# A minibinder for Pseudomonas aeruginosa ribosomal protein uL6

The target is large ribosomal subunit protein uL6 from Pseudomonas aeruginosa.

Target sequence: MSRVAKNPVKLPAGVEIKLAGQQLSIKGAKGALELKVHPSVEVIQDSGELRFAARNGDQQTRAMAGTTRALVNNMVVGVSQGFERKLQLVGVGYKAQAKGQVLSLSLGFSHPVDYELPAGIVAETPSQTDILIKGIDKQLVGQVAAEIRDFRPPEPYKGKGVRYADEVVRRKEAKKK

Starting binder sequence: SFLSRRERRELEREMREFREAPYPDPELSARILRRLRGYLEGAESSSDVREVQRYFQLFPRLRRAQARQ

The structures and binding effects described here, however plausible, are computed rather than measured.

## 1. Q53K

The starting binder serves as the first template, the best design so far, from which each candidate is made and against which it is judged. Q53K replaces its Gln53, a helix 3 residue that hydrogen bonds to the backbone of target Asp114. Predicted affinity is lower. The new binding geometry is uncertain, but lysine may be a poor substitute for a neutral amide in this bond.

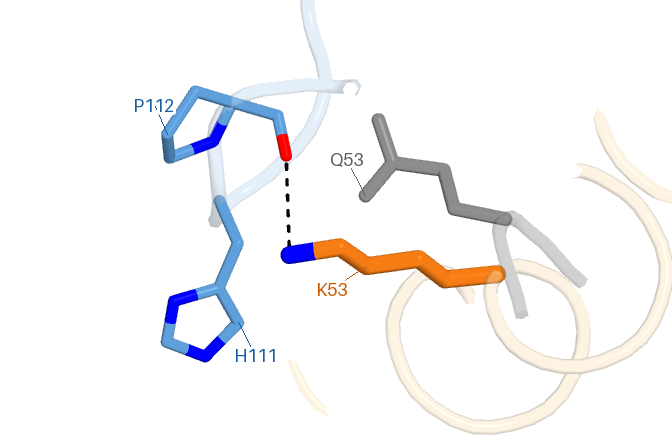
Q53K near target His111 and Pro112, with the old binder overlaid on the new pose, the old side chain gray, the new one orange and target residues blue. Dashes in these pictures mark polar contacts in a single prediction; the text follows the consensus of the predictions, so the two can differ.

## 2. A43Q

Binder Ala43 lies in a loop, where its backbone hydrogen bonds to target Ser110. With A43Q, predicted affinity is essentially unchanged, and the template stays. The glutamine's contacts cannot be assigned reliably, though a bond made through the main chain plausibly depends little on the side chain.

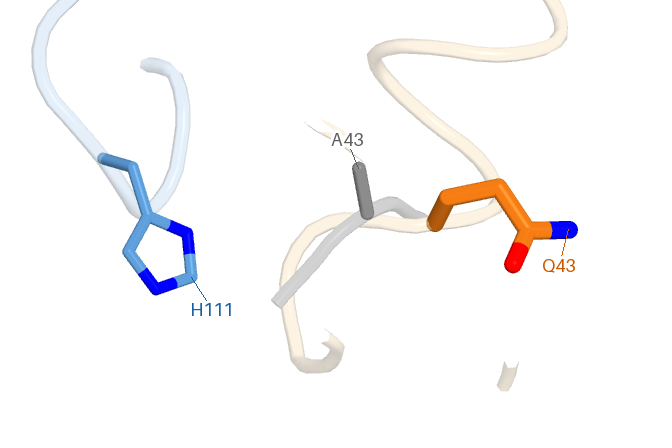
A43Q beside target His111.

## 3. V49K

V49K puts a positive charge in helix 3, where binder Val49 rests against target His111. This candidate has lower predicted affinity. No dependable pose emerges, but a long, charged side chain may cover the histidine ring less well than compact valine.

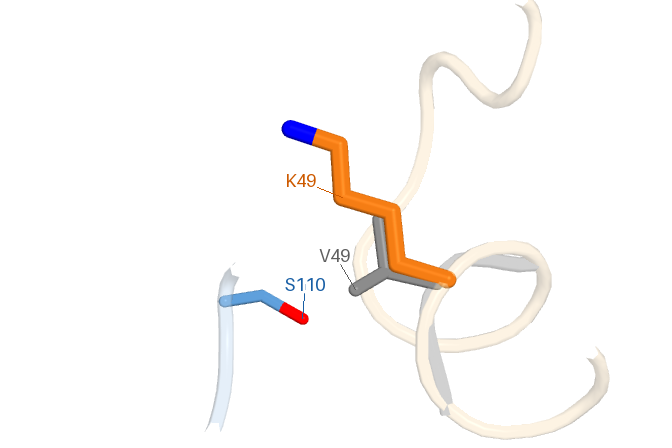
V49K near target Ser110, with the old binder overlaid on the new pose.

## 4. L40G

In helix 2, binder Leu40 touches target Phe109 and His111, and its backbone hydrogen bonds to the latter. L40G removes the side chain, and predicted affinity falls. Although the resulting complex is uncertain, glycine probably sacrifices both nonpolar contact and helix stability.

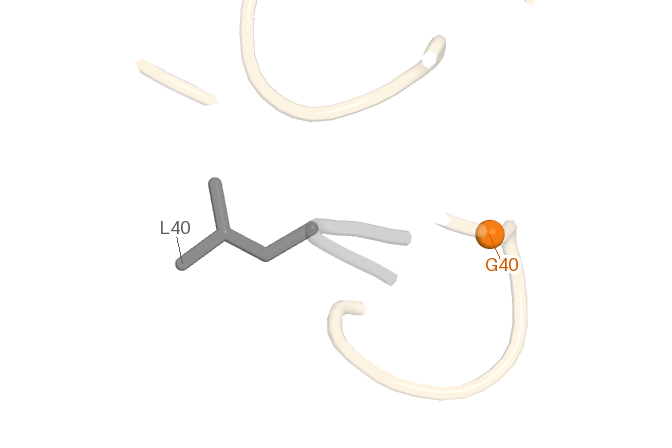
L40G, with the old binder overlaid on the new pose.

## 5. V49E

V49E places a negative charge at binder Val49, the neighbor of target His111. The result is lower predicted affinity, with no trustworthy pose. Since both charges fare poorly, the position seems to prefer a small nonpolar group.

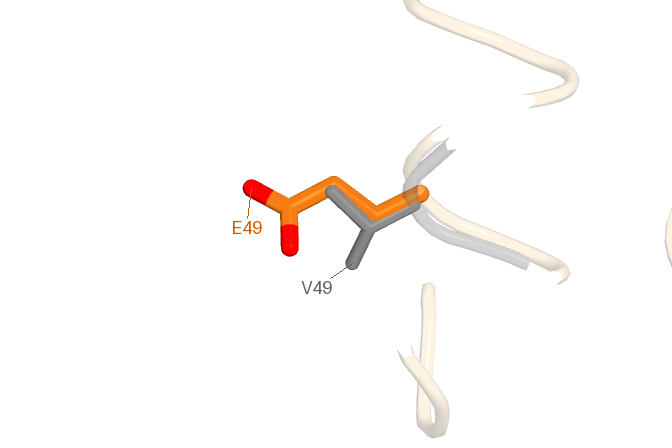
V49E, with the old binder superimposed on the new pose.

## 6. R37M

Binder Arg37, in helix 2, hydrogen bonds to the backbone of target Asp150 and lies against target Phe151 and Pro153. R37M lowers predicted affinity. Where the methionine settles is unclear, but it cannot donate a hydrogen bond, which may explain the loss.

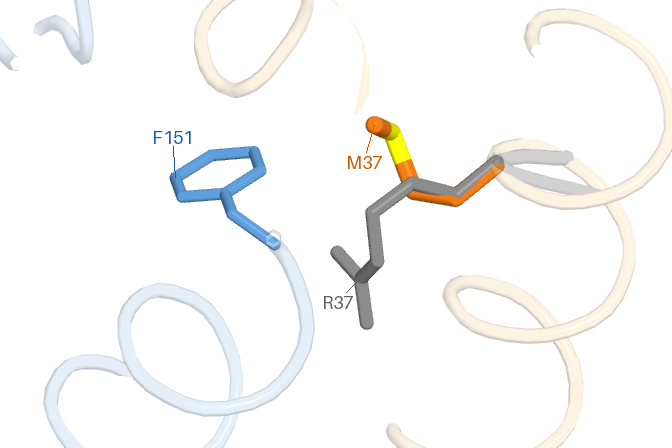
R37M near target Phe151, with the old binder overlaid on the new pose.

## 7. P60L

P60L replaces binder Pro60, which sits within helix 3 and touches target Glu147. Predicted affinity is much higher, and this candidate becomes the template.

Leu60 keeps that contact and also reaches target Phe151. Binder Arg37 loses its own contact with Phe151 but gains a salt bridge to target Asp150, while binder Gln53 now meets target Val113 and hydrogen bonds to the backbone of target Pro112. Proline lacks the amide hydrogen that a regular helix needs, so removing it probably lets helix 3 seat better along the target.

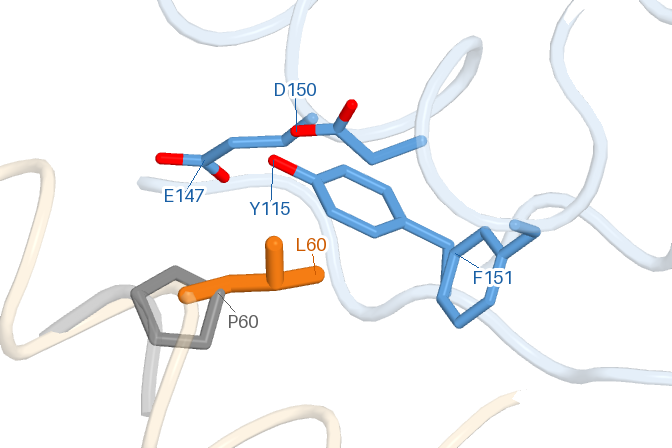
P60L among target Tyr115, Glu147, Asp150 and Phe151, with the old binder overlaid on the new pose.

## 8. M15I and Q57M

M15I alters binder Met15, a helix 1 residue with no persistent target contact. Q57M replaces binder Gln57 in helix 3, which hydrogen bonds to the backbone of target Asp114. Together they raise predicted affinity, and both enter the template.

Ile15 likewise has no lasting contact, whereas Met57 lies against target Tyr115. Methionine's flexible thioether suits aromatic rings and may account for the gain, but an effect of Ile15 on the fold cannot be excluded.

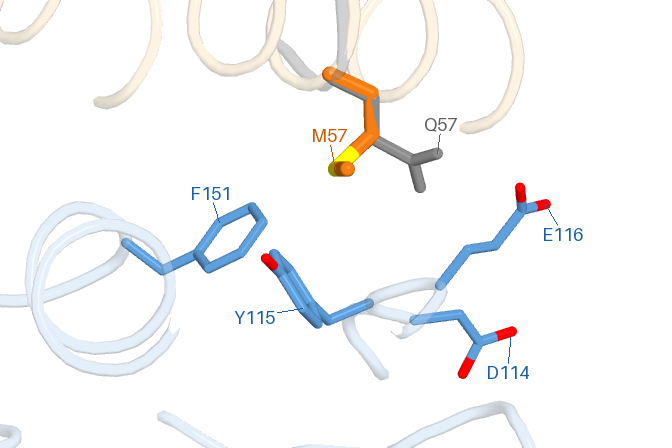
Q57M with target Asp114, Tyr115, Glu116 and Phe151.

## 9. F56I

Binder Phe56, in helix 3, contacts target Phe151. F56I leaves predicted affinity about level and is not kept. Isoleucine touches the same ring, which binder Leu40 now reaches too, while some other helix 2 contacts lapse. Nonpolar bulk appears sufficient here, even without aromaticity.

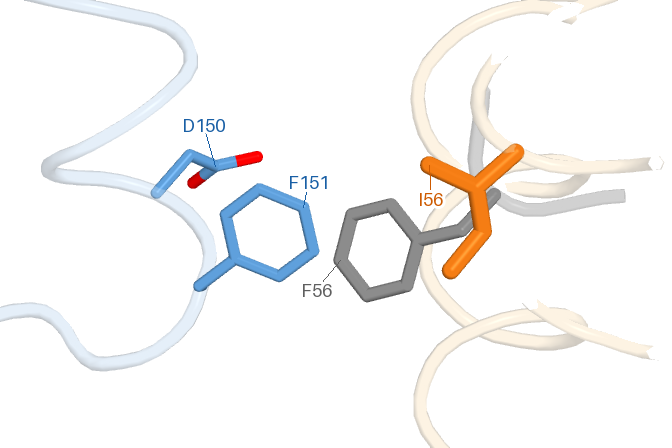
F56I beside target Asp150 and Phe151.

## 10. R64H

R64H shortens binder Arg64 in helix 3. On the target, this arginine forms a salt bridge with Glu147, hydrogen bonds to Tyr115 and touches Pro118, Leu140 and Gln143. Predicted affinity drops. Of those partners His64 retains only Gln143, now with a hydrogen bond. Histidine presumably lacks the reach and charge to span the patch.

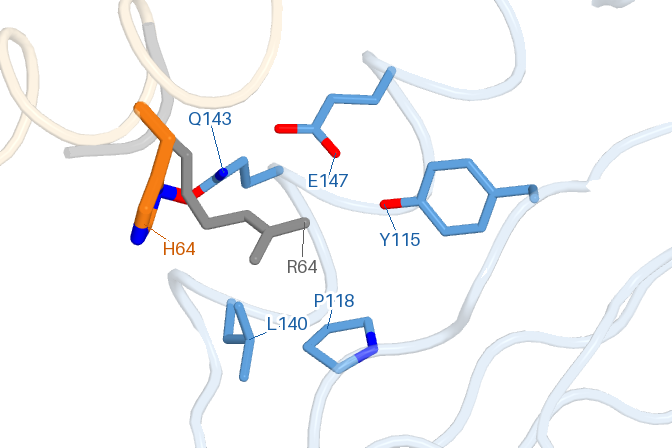
R64H among target Tyr115, Pro118, Leu140, Gln143 and Glu147.

## 11. R37K and R68M

R37K changes binder Arg37, which holds target Asp150 by a salt bridge and a bond to its backbone, and touches target Pro153. R68M changes binder Arg68, which grazes target Gln139, Leu140 and Gln143 from the end of helix 3. The pair gives lower predicted affinity.

Met68 settles against Gln139 and Leu140, while Lys37 leaves Asp150 and lies beside target Arg152, another positive charge. Lost bonds and repulsion are a likely cause, although neither mutation is tested alone.

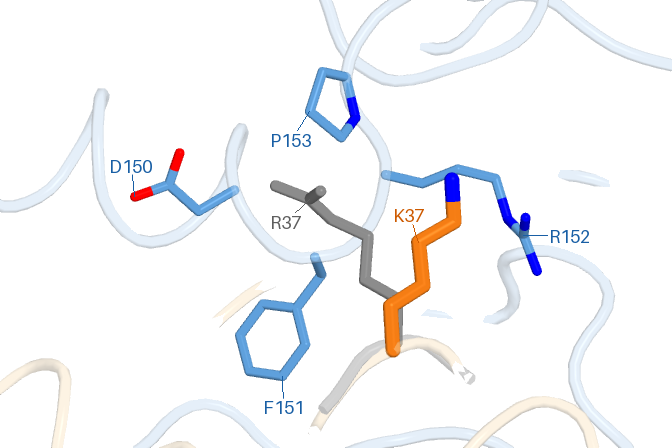
R37K with target Asp150, Phe151, Arg152 and Pro153.

## 12. L60N

L60N puts a polar amide where binder Leu60 meets target Glu147. Predicted affinity hardly moves, and the template retains leucine. Asn60 touches the same glutamate. This tolerance suggests that the earlier gain owes more to removing proline than to adding a hydrophobic group.

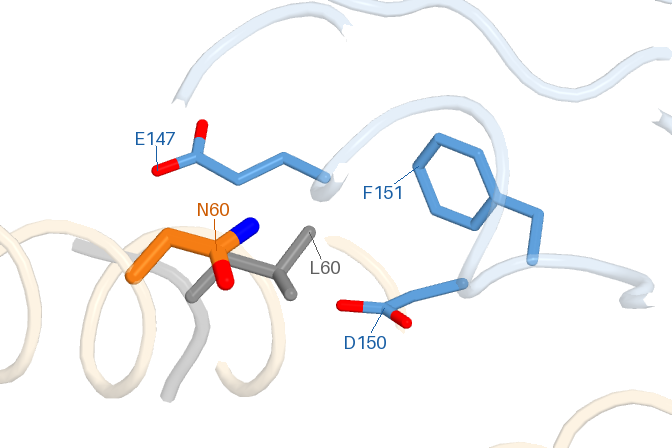
L60N near target Glu147, Asp150 and Phe151.

## 13. V49P and M57N

V49P and M57N both alter helix 3, where binder Val49 contacts target His111 and binder Met57 contacts target Tyr115. Predicted affinity is lower for this candidate.

Pro49 still meets His111, but Asn57 only brushes target Asp114. The binder shifts, gaining contacts with target Phe109 and Ser110 as its Leu33 and Arg37 release target Asp150. Helix distortion by proline, loss of the tyrosine contact, or both could be responsible.

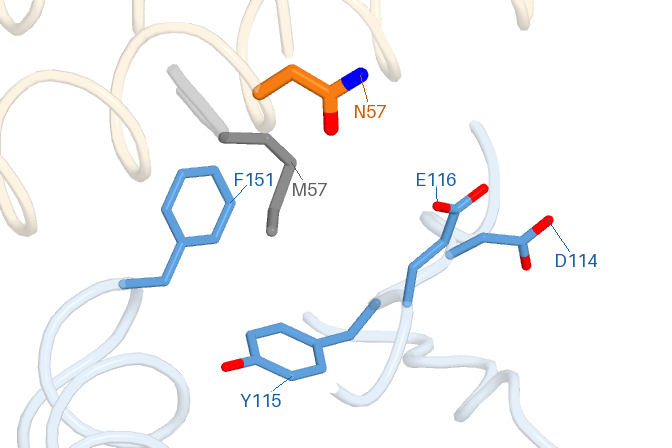
M57N with target Asp114, Tyr115, Glu116 and Phe151.

## 14. L33S

Binder Leu33, in helix 2, leans on target Asp150. After L33S, predicted affinity is slightly lower. Serine hydrogen bonds to the aspartate, and elsewhere binder Arg61 loses its salt bridge to target Glu116. The new bond must compete with water and may not quite repay the loss of leucine's bulk and helical preference.

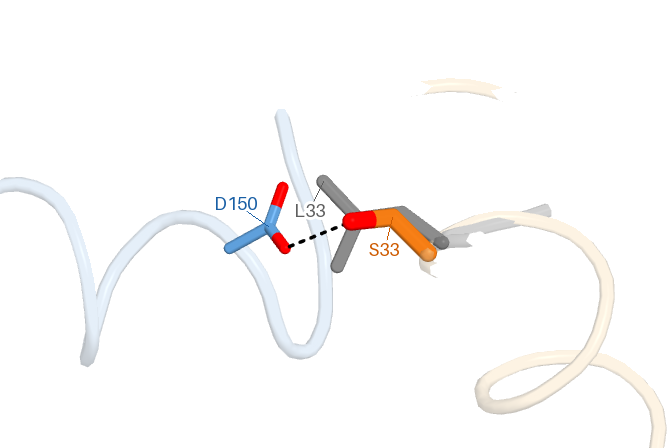
L33S beside target Asp150.

## 15. F56M and R64L

F56M replaces the binder ring that touches target Phe151, and R64L removes the arginine bonded to target Tyr115 and Glu147. The combination lowers predicted affinity.

Met56 still contacts Phe151. Leu64 lies against target Pro118, Leu140, Gln143 and Glu147 but makes neither polar bond. Given the results of F56I and R64H, losing arginine is the likelier cause, though this pair does not isolate it.

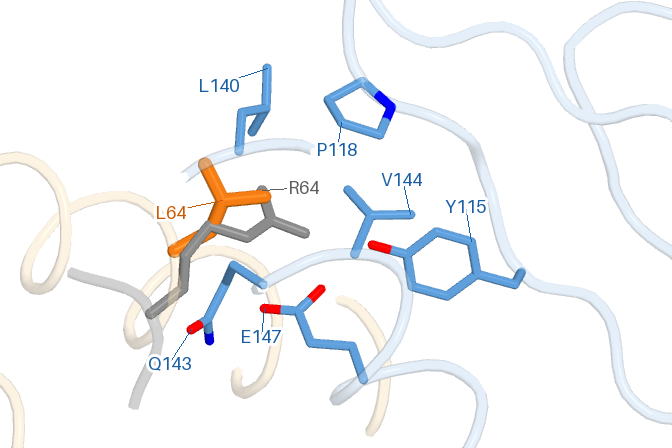
R64L among target Tyr115, Pro118, Leu140, Gln143, Val144 and Glu147.

## 16. S46A

S46A removes the hydroxyl of binder Ser46, which sits early in helix 3 without a consistent target partner. Predicted affinity is slightly higher, and the mutation joins the template.

Ala46 rests on target His111, while binder Leu40 gives up its contact and backbone bond with that histidine and meets target Val113. A small nonpolar contact and alanine's preference for helices may each contribute.

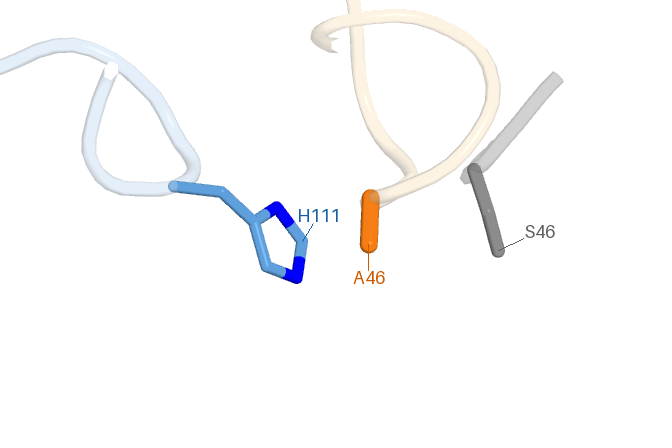
S46A beside target His111.

## 17. R61S

Binder Arg61, in helix 3, lies along target Glu116 and forms a salt bridge with it. R61S brings lower predicted affinity. Serine makes no stable target contact, and the salt bridge from binder Arg37 to target Asp150 also disappears. The short, neutral side chain probably cannot replace the charge pairing.

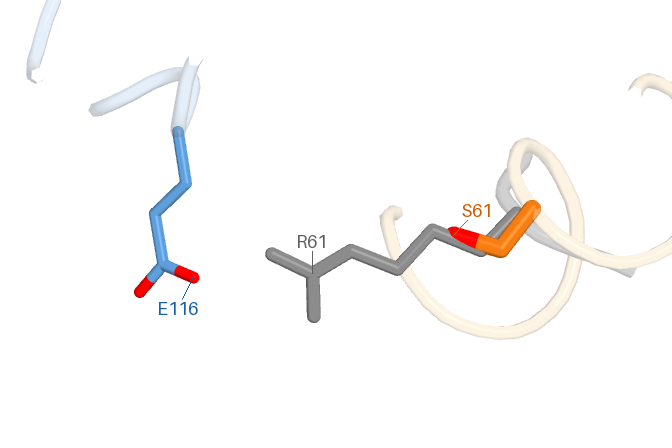
R61S beside target Glu116.

## What the target wants from a binder

The best design is candidate 16, which carries M15I, S46A, Q57M and P60L. Its predicted affinity is much higher than that of the starting binder, and its interface is modelled with confidence.

Final binder sequence: SFLSRRERRELEREIREFREAPYPDPELSARILRRLRGYLEGAESASDVREVQRYFMLFLRLRRAQARQ

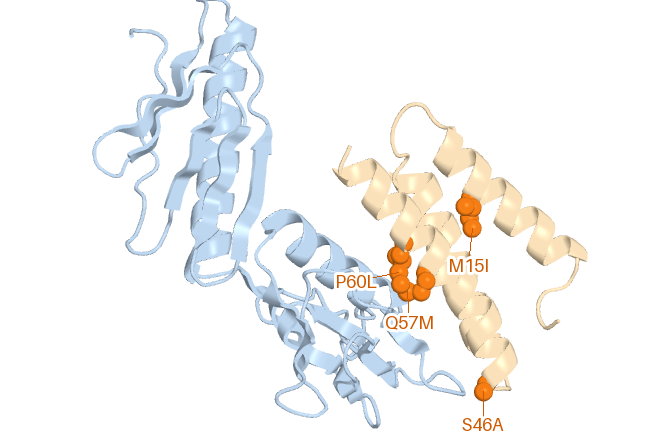
The final complex, with the target pale blue, the binder pale orange and side chains that differ from the start as orange spheres.

The predictions favor a binder whose helices 2 and 3 present arginines to the target's acidic residues. In the final model, binder Arg37 and Arg63 pair with target Asp150, and binder Arg61, Arg64 and Arg68 pair with target Glu116, Glu147 and Asp137, respectively. Single mutations support the arginines at 37, 61 and 64. Binder Glu41 supplies the opposite charge for target Arg152, and glutamine is preferred over lysine at binder position 53, where it bonds to the target backbone.

Nonpolar side chains are favored against the target's rings: binder Leu40 on Phe109, binder Ala46 and Val49 on His111, and binder Phe56 or an isoleucine on Phe151. Binder Met57 appears to suit target Tyr115, though that evidence comes only from paired mutations. Leucine has a slight edge over serine at binder position 33, while position 60 accepts leucine or asparagine.

Above all, the predictions favor keeping proline out of binder position 60. They also argue against a charge at 49, glycine at 40, and shorter or neutral replacements for the arginines at 37, 61 and 64.